Researcher: Which surface of the target, a putative amidase domain-containing protein from Eubacteriales, does this 75-residue minibinder cover?

Target: MYYYGNFYRTNSYNRQEAVRYALNYSLSPNETYRYFGLHGDGGGDCTNFISQCLKAGGSPFAYDSSPWWYRKNIANSKNDTWSVSWAVAHSLYWTLKVRSQSRAPGLKSVEVQNIEELDLGDLIQYENYKGLIYHSTIVTSFTNEGGKRVPLISQHTYDARNISYVKPAAKKMHFMKIEVS

Starting binder: DKYLDKIMEAITSNPELSEAFTEVVNKHGLGQLKYVSLVRYYGAYFKSKGKKLTDDISKEEAVKILEDIYEKYIK

Modeller: It lies across a helical patch bearing the target's Val84, His90 and Trp94, and reaches the surrounding loops. The structures are computed, and every verdict on binding is a prediction drawn from a modelled interface, not a measurement.

Researcher: The first round puts methionine in place of Asn26, in the binder's second helix. What happens?

Modeller: It ranks worse than the starting design, our template. Asparagine hydrogen-bonds to the backbone of target Trp82. Methionine touches target Thr81 and Trp82 but cannot supply that bond, a likely cost.

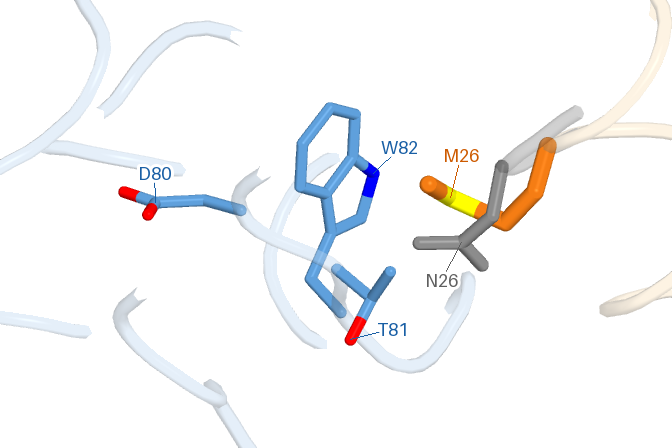
Methionine in place of Asn26 near target Thr81 and Trp82, with the old side chain gray, the new orange and target residues blue. The close-ups each come from a single predicted structure, whose polar contacts are dashed; the discussion ignores those that don't recur across predictions.

Researcher: And tyrosine in place of Thr22, on the same helix?

Modeller: Computed binding falls sharply. Tyrosine keeps threonine's contact with target Trp69 and adds Trp82, but binder Val25 loses Trp82. The ring may crowd its neighbors.

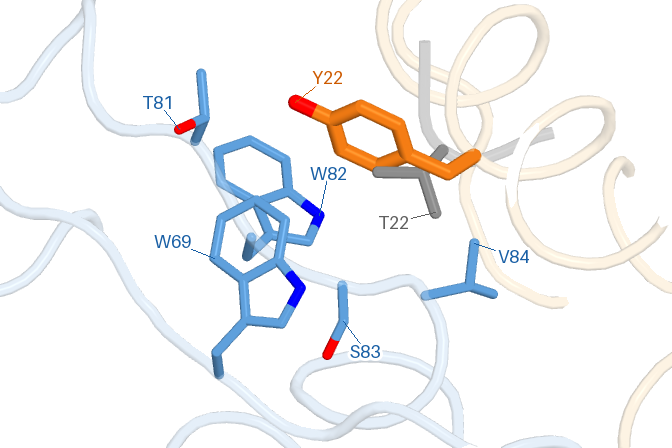
Tyrosine in place of Thr22, near target Trp69 and Trp82.

Researcher: What about glutamine in place of Tyr35, in the third helix?

Modeller: The calculation strongly disfavors it. Tyrosine rests against target Val84 and Val88, whereas glutamine cannot be placed reliably. Those valines probably suit a broad hydrophobic face.

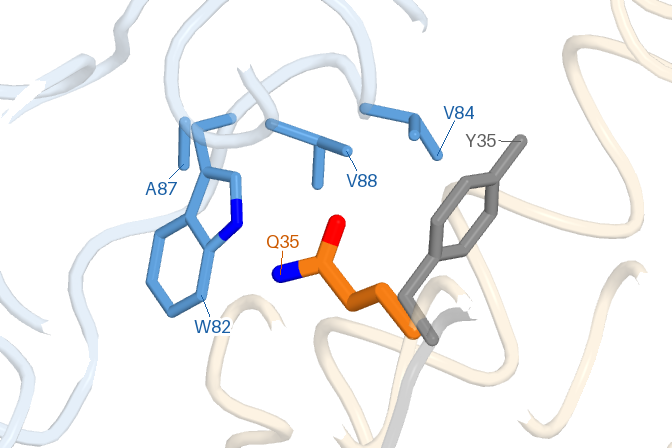
Glutamine in place of Tyr35, near target Val84 and Val88.

Researcher: Tyrosine in place of Gln32, also in that helix?

Modeller: It ranks far worse. Glutamine hydrogen-bonds to the backbone of target Ala89 and Tyr134, and its main chain bonds to target Gly42. Tyrosine lies against target Leu132 and Tyr134 but loses those bonds, apparently a poor exchange.

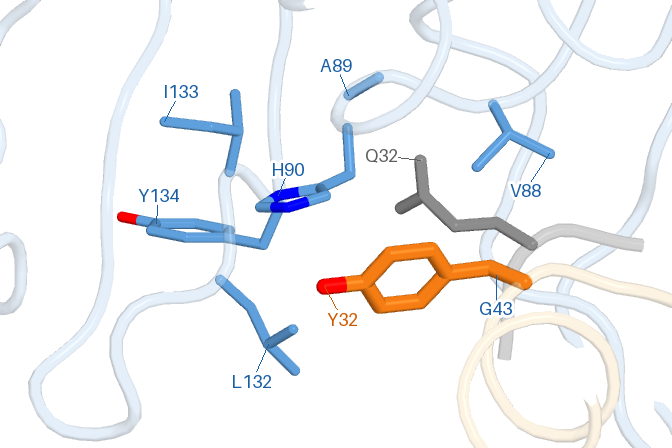
Tyrosine in place of Gln32, near target Ala89, Leu132 and Tyr134.

Researcher: How does threonine in place of Leu4 fare, in the first helix?

Modeller: It gives a poorer predicted binder. Leucine reaches target His90, while threonine, perhaps too short, makes no lasting contact.

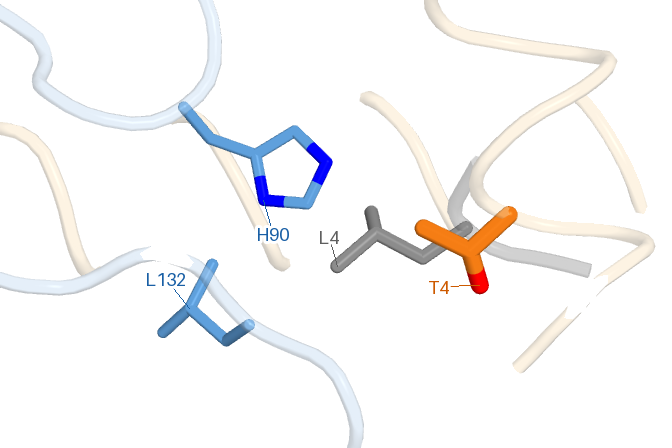
Threonine in place of Leu4, near target His90 and Leu132.

Researcher: And tyrosine in place of Lys34, in the third helix?

Modeller: Computed binding goes down. Lysine only grazes target Gly40 and Asp41, and tyrosine settles against Asp41. Losing a positive charge near that acid may outweigh the closer fit.

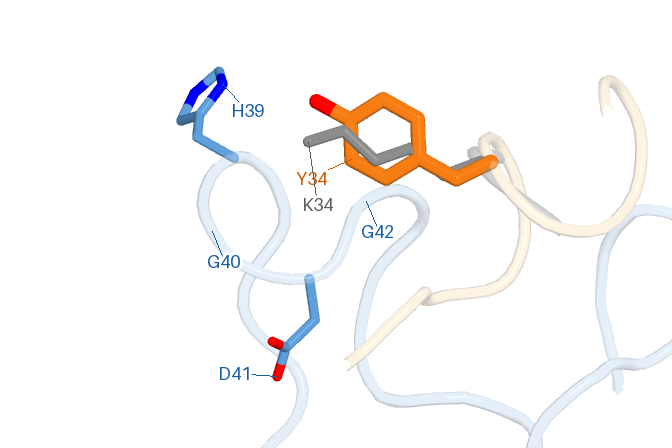
Tyrosine in place of Lys34, near target Gly40 and Asp41.

Researcher: What does isoleucine in place of Asn26 do?

Modeller: It is disfavored. Like methionine, it touches target Thr81 and Trp82 without asparagine's bond to the backbone, again suggesting that the amide matters.

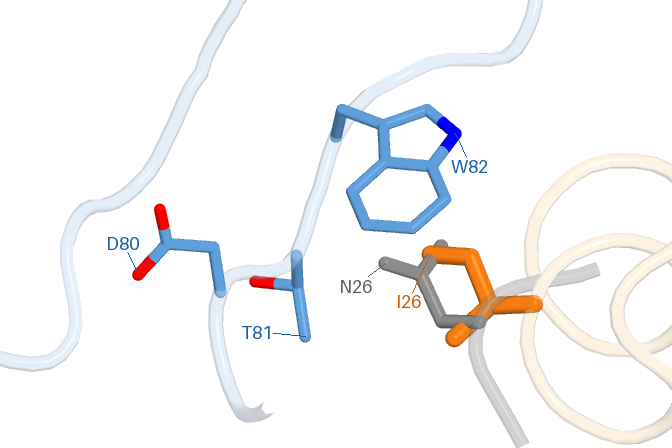
Isoleucine in place of Asn26, near target Thr81 and Trp82.

Researcher: Aspartate in place of Pro15, where the second helix begins?

Modeller: The ranking is about level, so the template stays. Aspartate keeps proline's contact with target Ser65 and bonds to its backbone. Losses elsewhere, including binder Asp5's bond to target His90, may offset that.

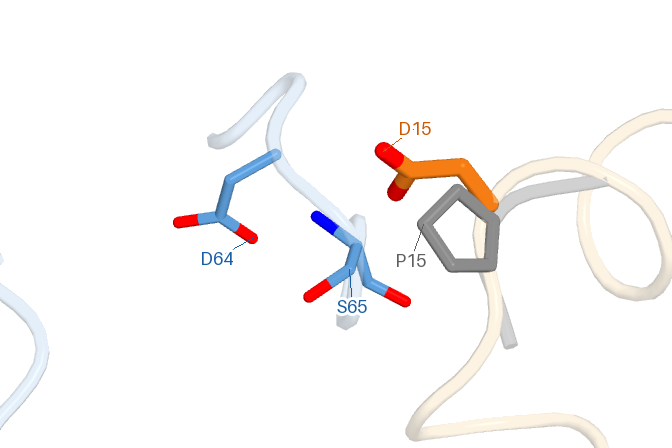
Aspartate in place of Pro15, near target Asp64 and Ser65.

Researcher: How about methionine in place of Thr22?

Modeller: That ranks worse. It retains target Trp69 and adds Ser83, but binder Val25 again loses target Trp82. Room seems limited here.

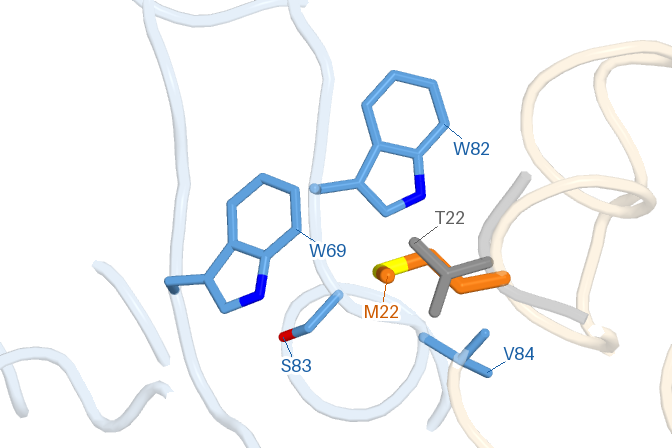
Methionine in place of Thr22, near target Trp69 and Ser83.

Researcher: And glutamine in place of Gly29, in the loop between the second and third helices?

Modeller: Computed binding goes up, and this becomes the template. Glycine hardly reaches target Arg34 and Asp41. Glutamine hydrogen-bonds to Arg34, so a polar side chain spanning the gap probably explains the gain.

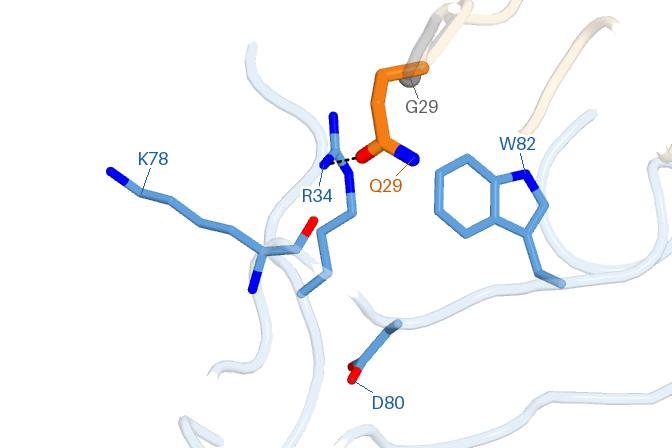
Glutamine in place of Gly29, near target Arg34 and Trp82.

Researcher: What about asparagine in place of Gln32?

Modeller: It is a far poorer predicted binder. Contact with target Val88 survives, but the bonds to the backbone of target Ala89 and Tyr134 vanish. The same amide on a shorter stalk presumably cannot reach.

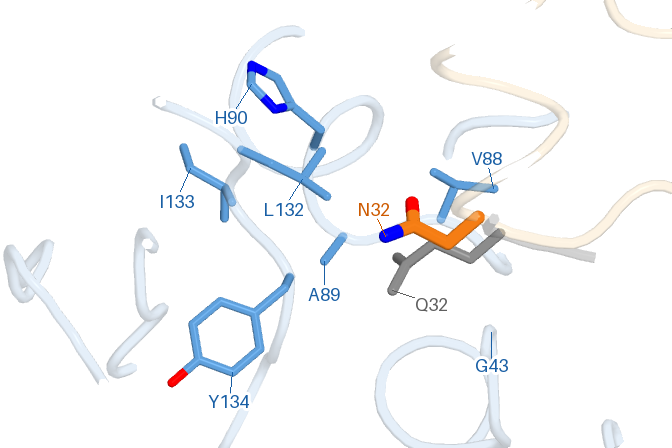
Asparagine in place of Gln32, near target Val88, Ala89 and Tyr134.

Researcher: Serine in place of Thr22?

Modeller: The calculation favors it, and Ser22 joins Gln29 in the template. Threonine by now hydrogen-bonds to the backbone of target Val84; serine keeps that bond while releasing target Trp69. Binder Thr12, Ser18 and Leu33 gain bonds to the target's backbone, so shedding a methyl group may let the binder settle closer.

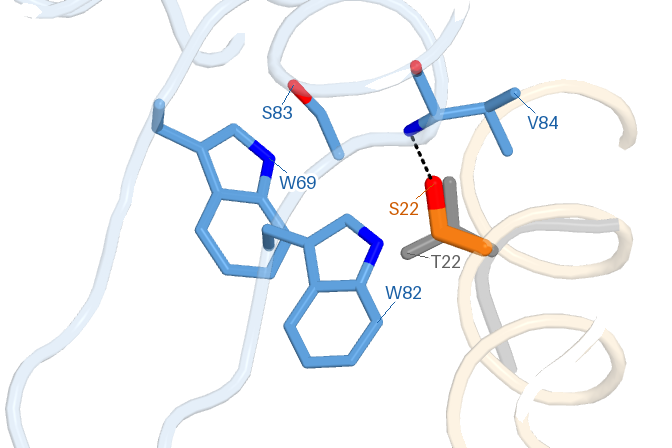
Serine in place of Thr22, near target Trp69 and Val84.

Researcher: How does tryptophan in place of Tyr35 compare?

Modeller: It ranks far worse. Tryptophan still covers target Val84 and Val88 but trades Ser91 for His90, and binder Thr12 loses target Ser66 and Thr95. The larger ring may shift the binder.

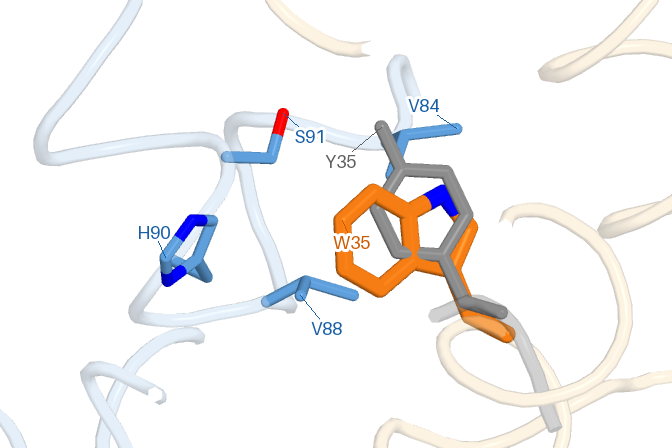
Tryptophan in place of Tyr35, near target Val84, Val88 and His90.

Researcher: And leucine in place of Ile11, in the first helix?

Modeller: Computed binding drops steeply. Either residue merely brushes target Ser65, though binder Leu33 loses its main-chain bond to target Asp41. The local contacts do not explain so large a drop.

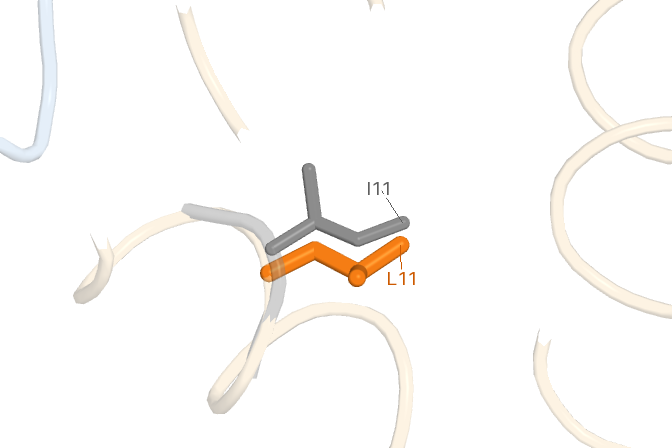
Leucine in place of Ile11, with no target residue close enough to draw.

Researcher: Tyrosine in place of Asp5, on that same helix?

Modeller: This mutation is heavily disfavored. Aspartate sits against target Trp94; tyrosine instead meets target His90 and bonds to Glu127 and the Gly131 backbone. Meanwhile binder Thr12 and Ser18 lose their bonds to target Ser66 and Ser65, so the new contacts may pull the binder off that loop.

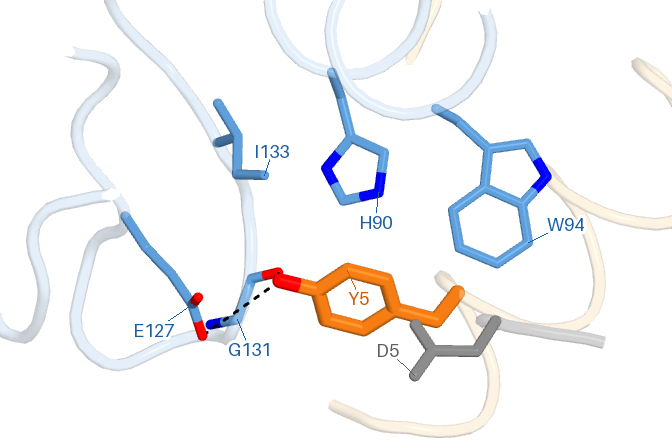
Tyrosine in place of Asp5, near target His90, Trp94 and Glu127.

Researcher: What about glutamate in place of Tyr35?

Modeller: It ranks far below the template. Tyrosine's contacts with target Val84, Val88 and Ser91 give way to an uncertain placement. A charge probably suits this largely nonpolar patch poorly.

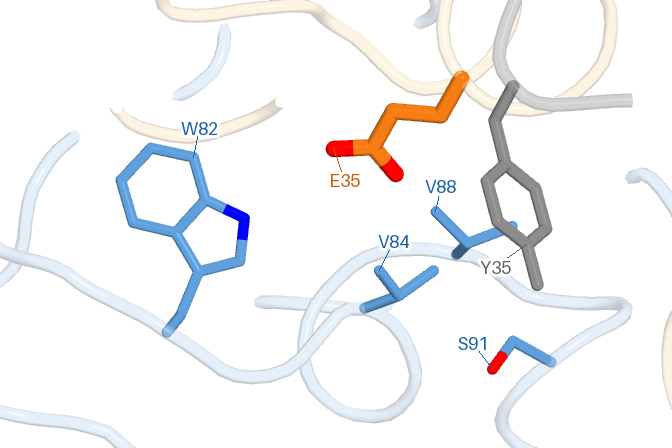
Glutamate in place of Tyr35, near target Val84, Val88 and Ser91.

Researcher: And lysine in place of Pro15?

Modeller: It makes a better predicted binder and is carried forward. Where proline touches only target Ser65, lysine also lies along Asp64 and hydrogen-bonds to the Tyr63 backbone. Its reach and positive charge near that aspartate may both help. Nearby bonds rearrange, with binder Asn14 gaining one to target Ser65 and binder Ser18 losing one.

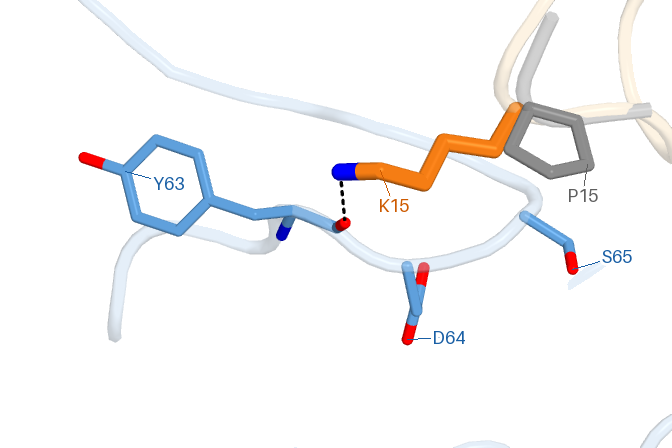
Lysine in place of Pro15, near target Tyr63, Asp64 and Ser65.

Researcher: Then leucine in place of Lys15?

Modeller: Computed binding is essentially unchanged, and lysine stays. Leucine keeps target Asp64, gives up Ser65 and the Tyr63 bond, and meets Pro67. Nonpolar contact may compensate, so the charge seems dispensable.

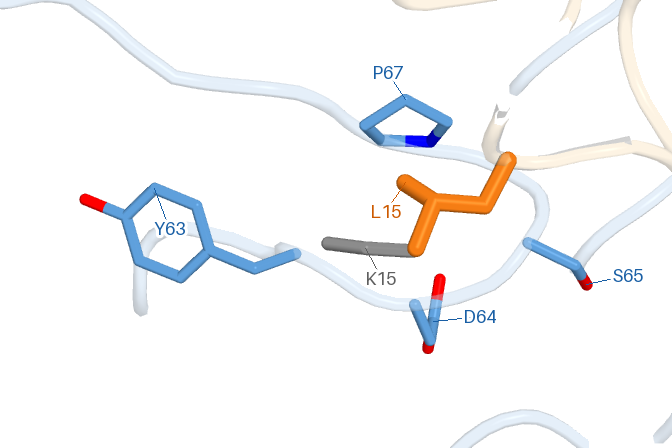
Leucine in place of Lys15, near target Asp64 and Pro67.

Researcher: Which design ranks best overall?

Modeller: The one with glutamine in place of Gly29, serine in place of Thr22 and lysine in place of Pro15. It ranks far better than the start, with a confidently predicted interface.

Final binder: DKYLDKIMEAITSNKELSEAFSEVVNKHQLGQLKYVSLVRYYGAYFKSKGKKLTDDISKEEAVKILEDIYEKYIK

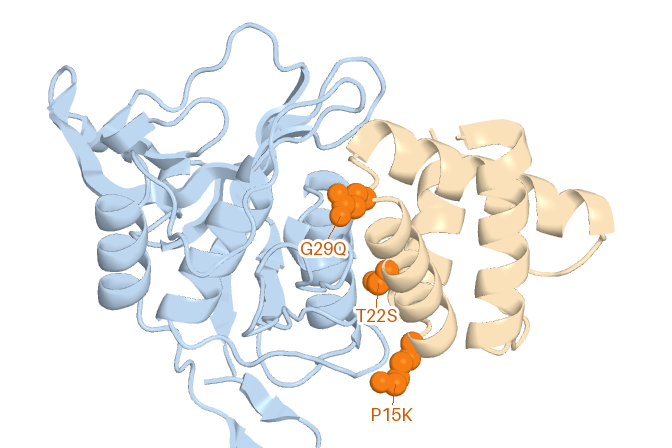
The final complex, target pale blue and binder pale orange, with the changed side chains Lys15, Ser22 and Gln29 as orange spheres.

Researcher: So what does this target want from a binder?

Modeller: The predictions favor hydrogen bonds to the target's backbone, around closely fitted hydrophobic contacts. On the binder, that means glutamine at 32, long enough to reach the backbone near target Ala89; asparagine at 26 for target Trp82; and tyrosine at 35 over target Val84 and Val88. Binder Met8 and Thr12 cover the region around target Trp94, though neither is varied.

They also favor a small hydroxyl side chain at binder position 22, a polar one at 29 that reaches target Arg34, and lysine or leucine at 15. They disfavor bulk at 22, hydrophobic replacements at 26, a shorter or aromatic residue at 32, and an amide, acid or larger ring at 35. Binder Leu4, Asp5, Ile11 and Lys34 each outrank their one alternative. Avoid assuming that a conservative swap is safe, or that a new contact is worth disturbing existing bonds to the target's backbone.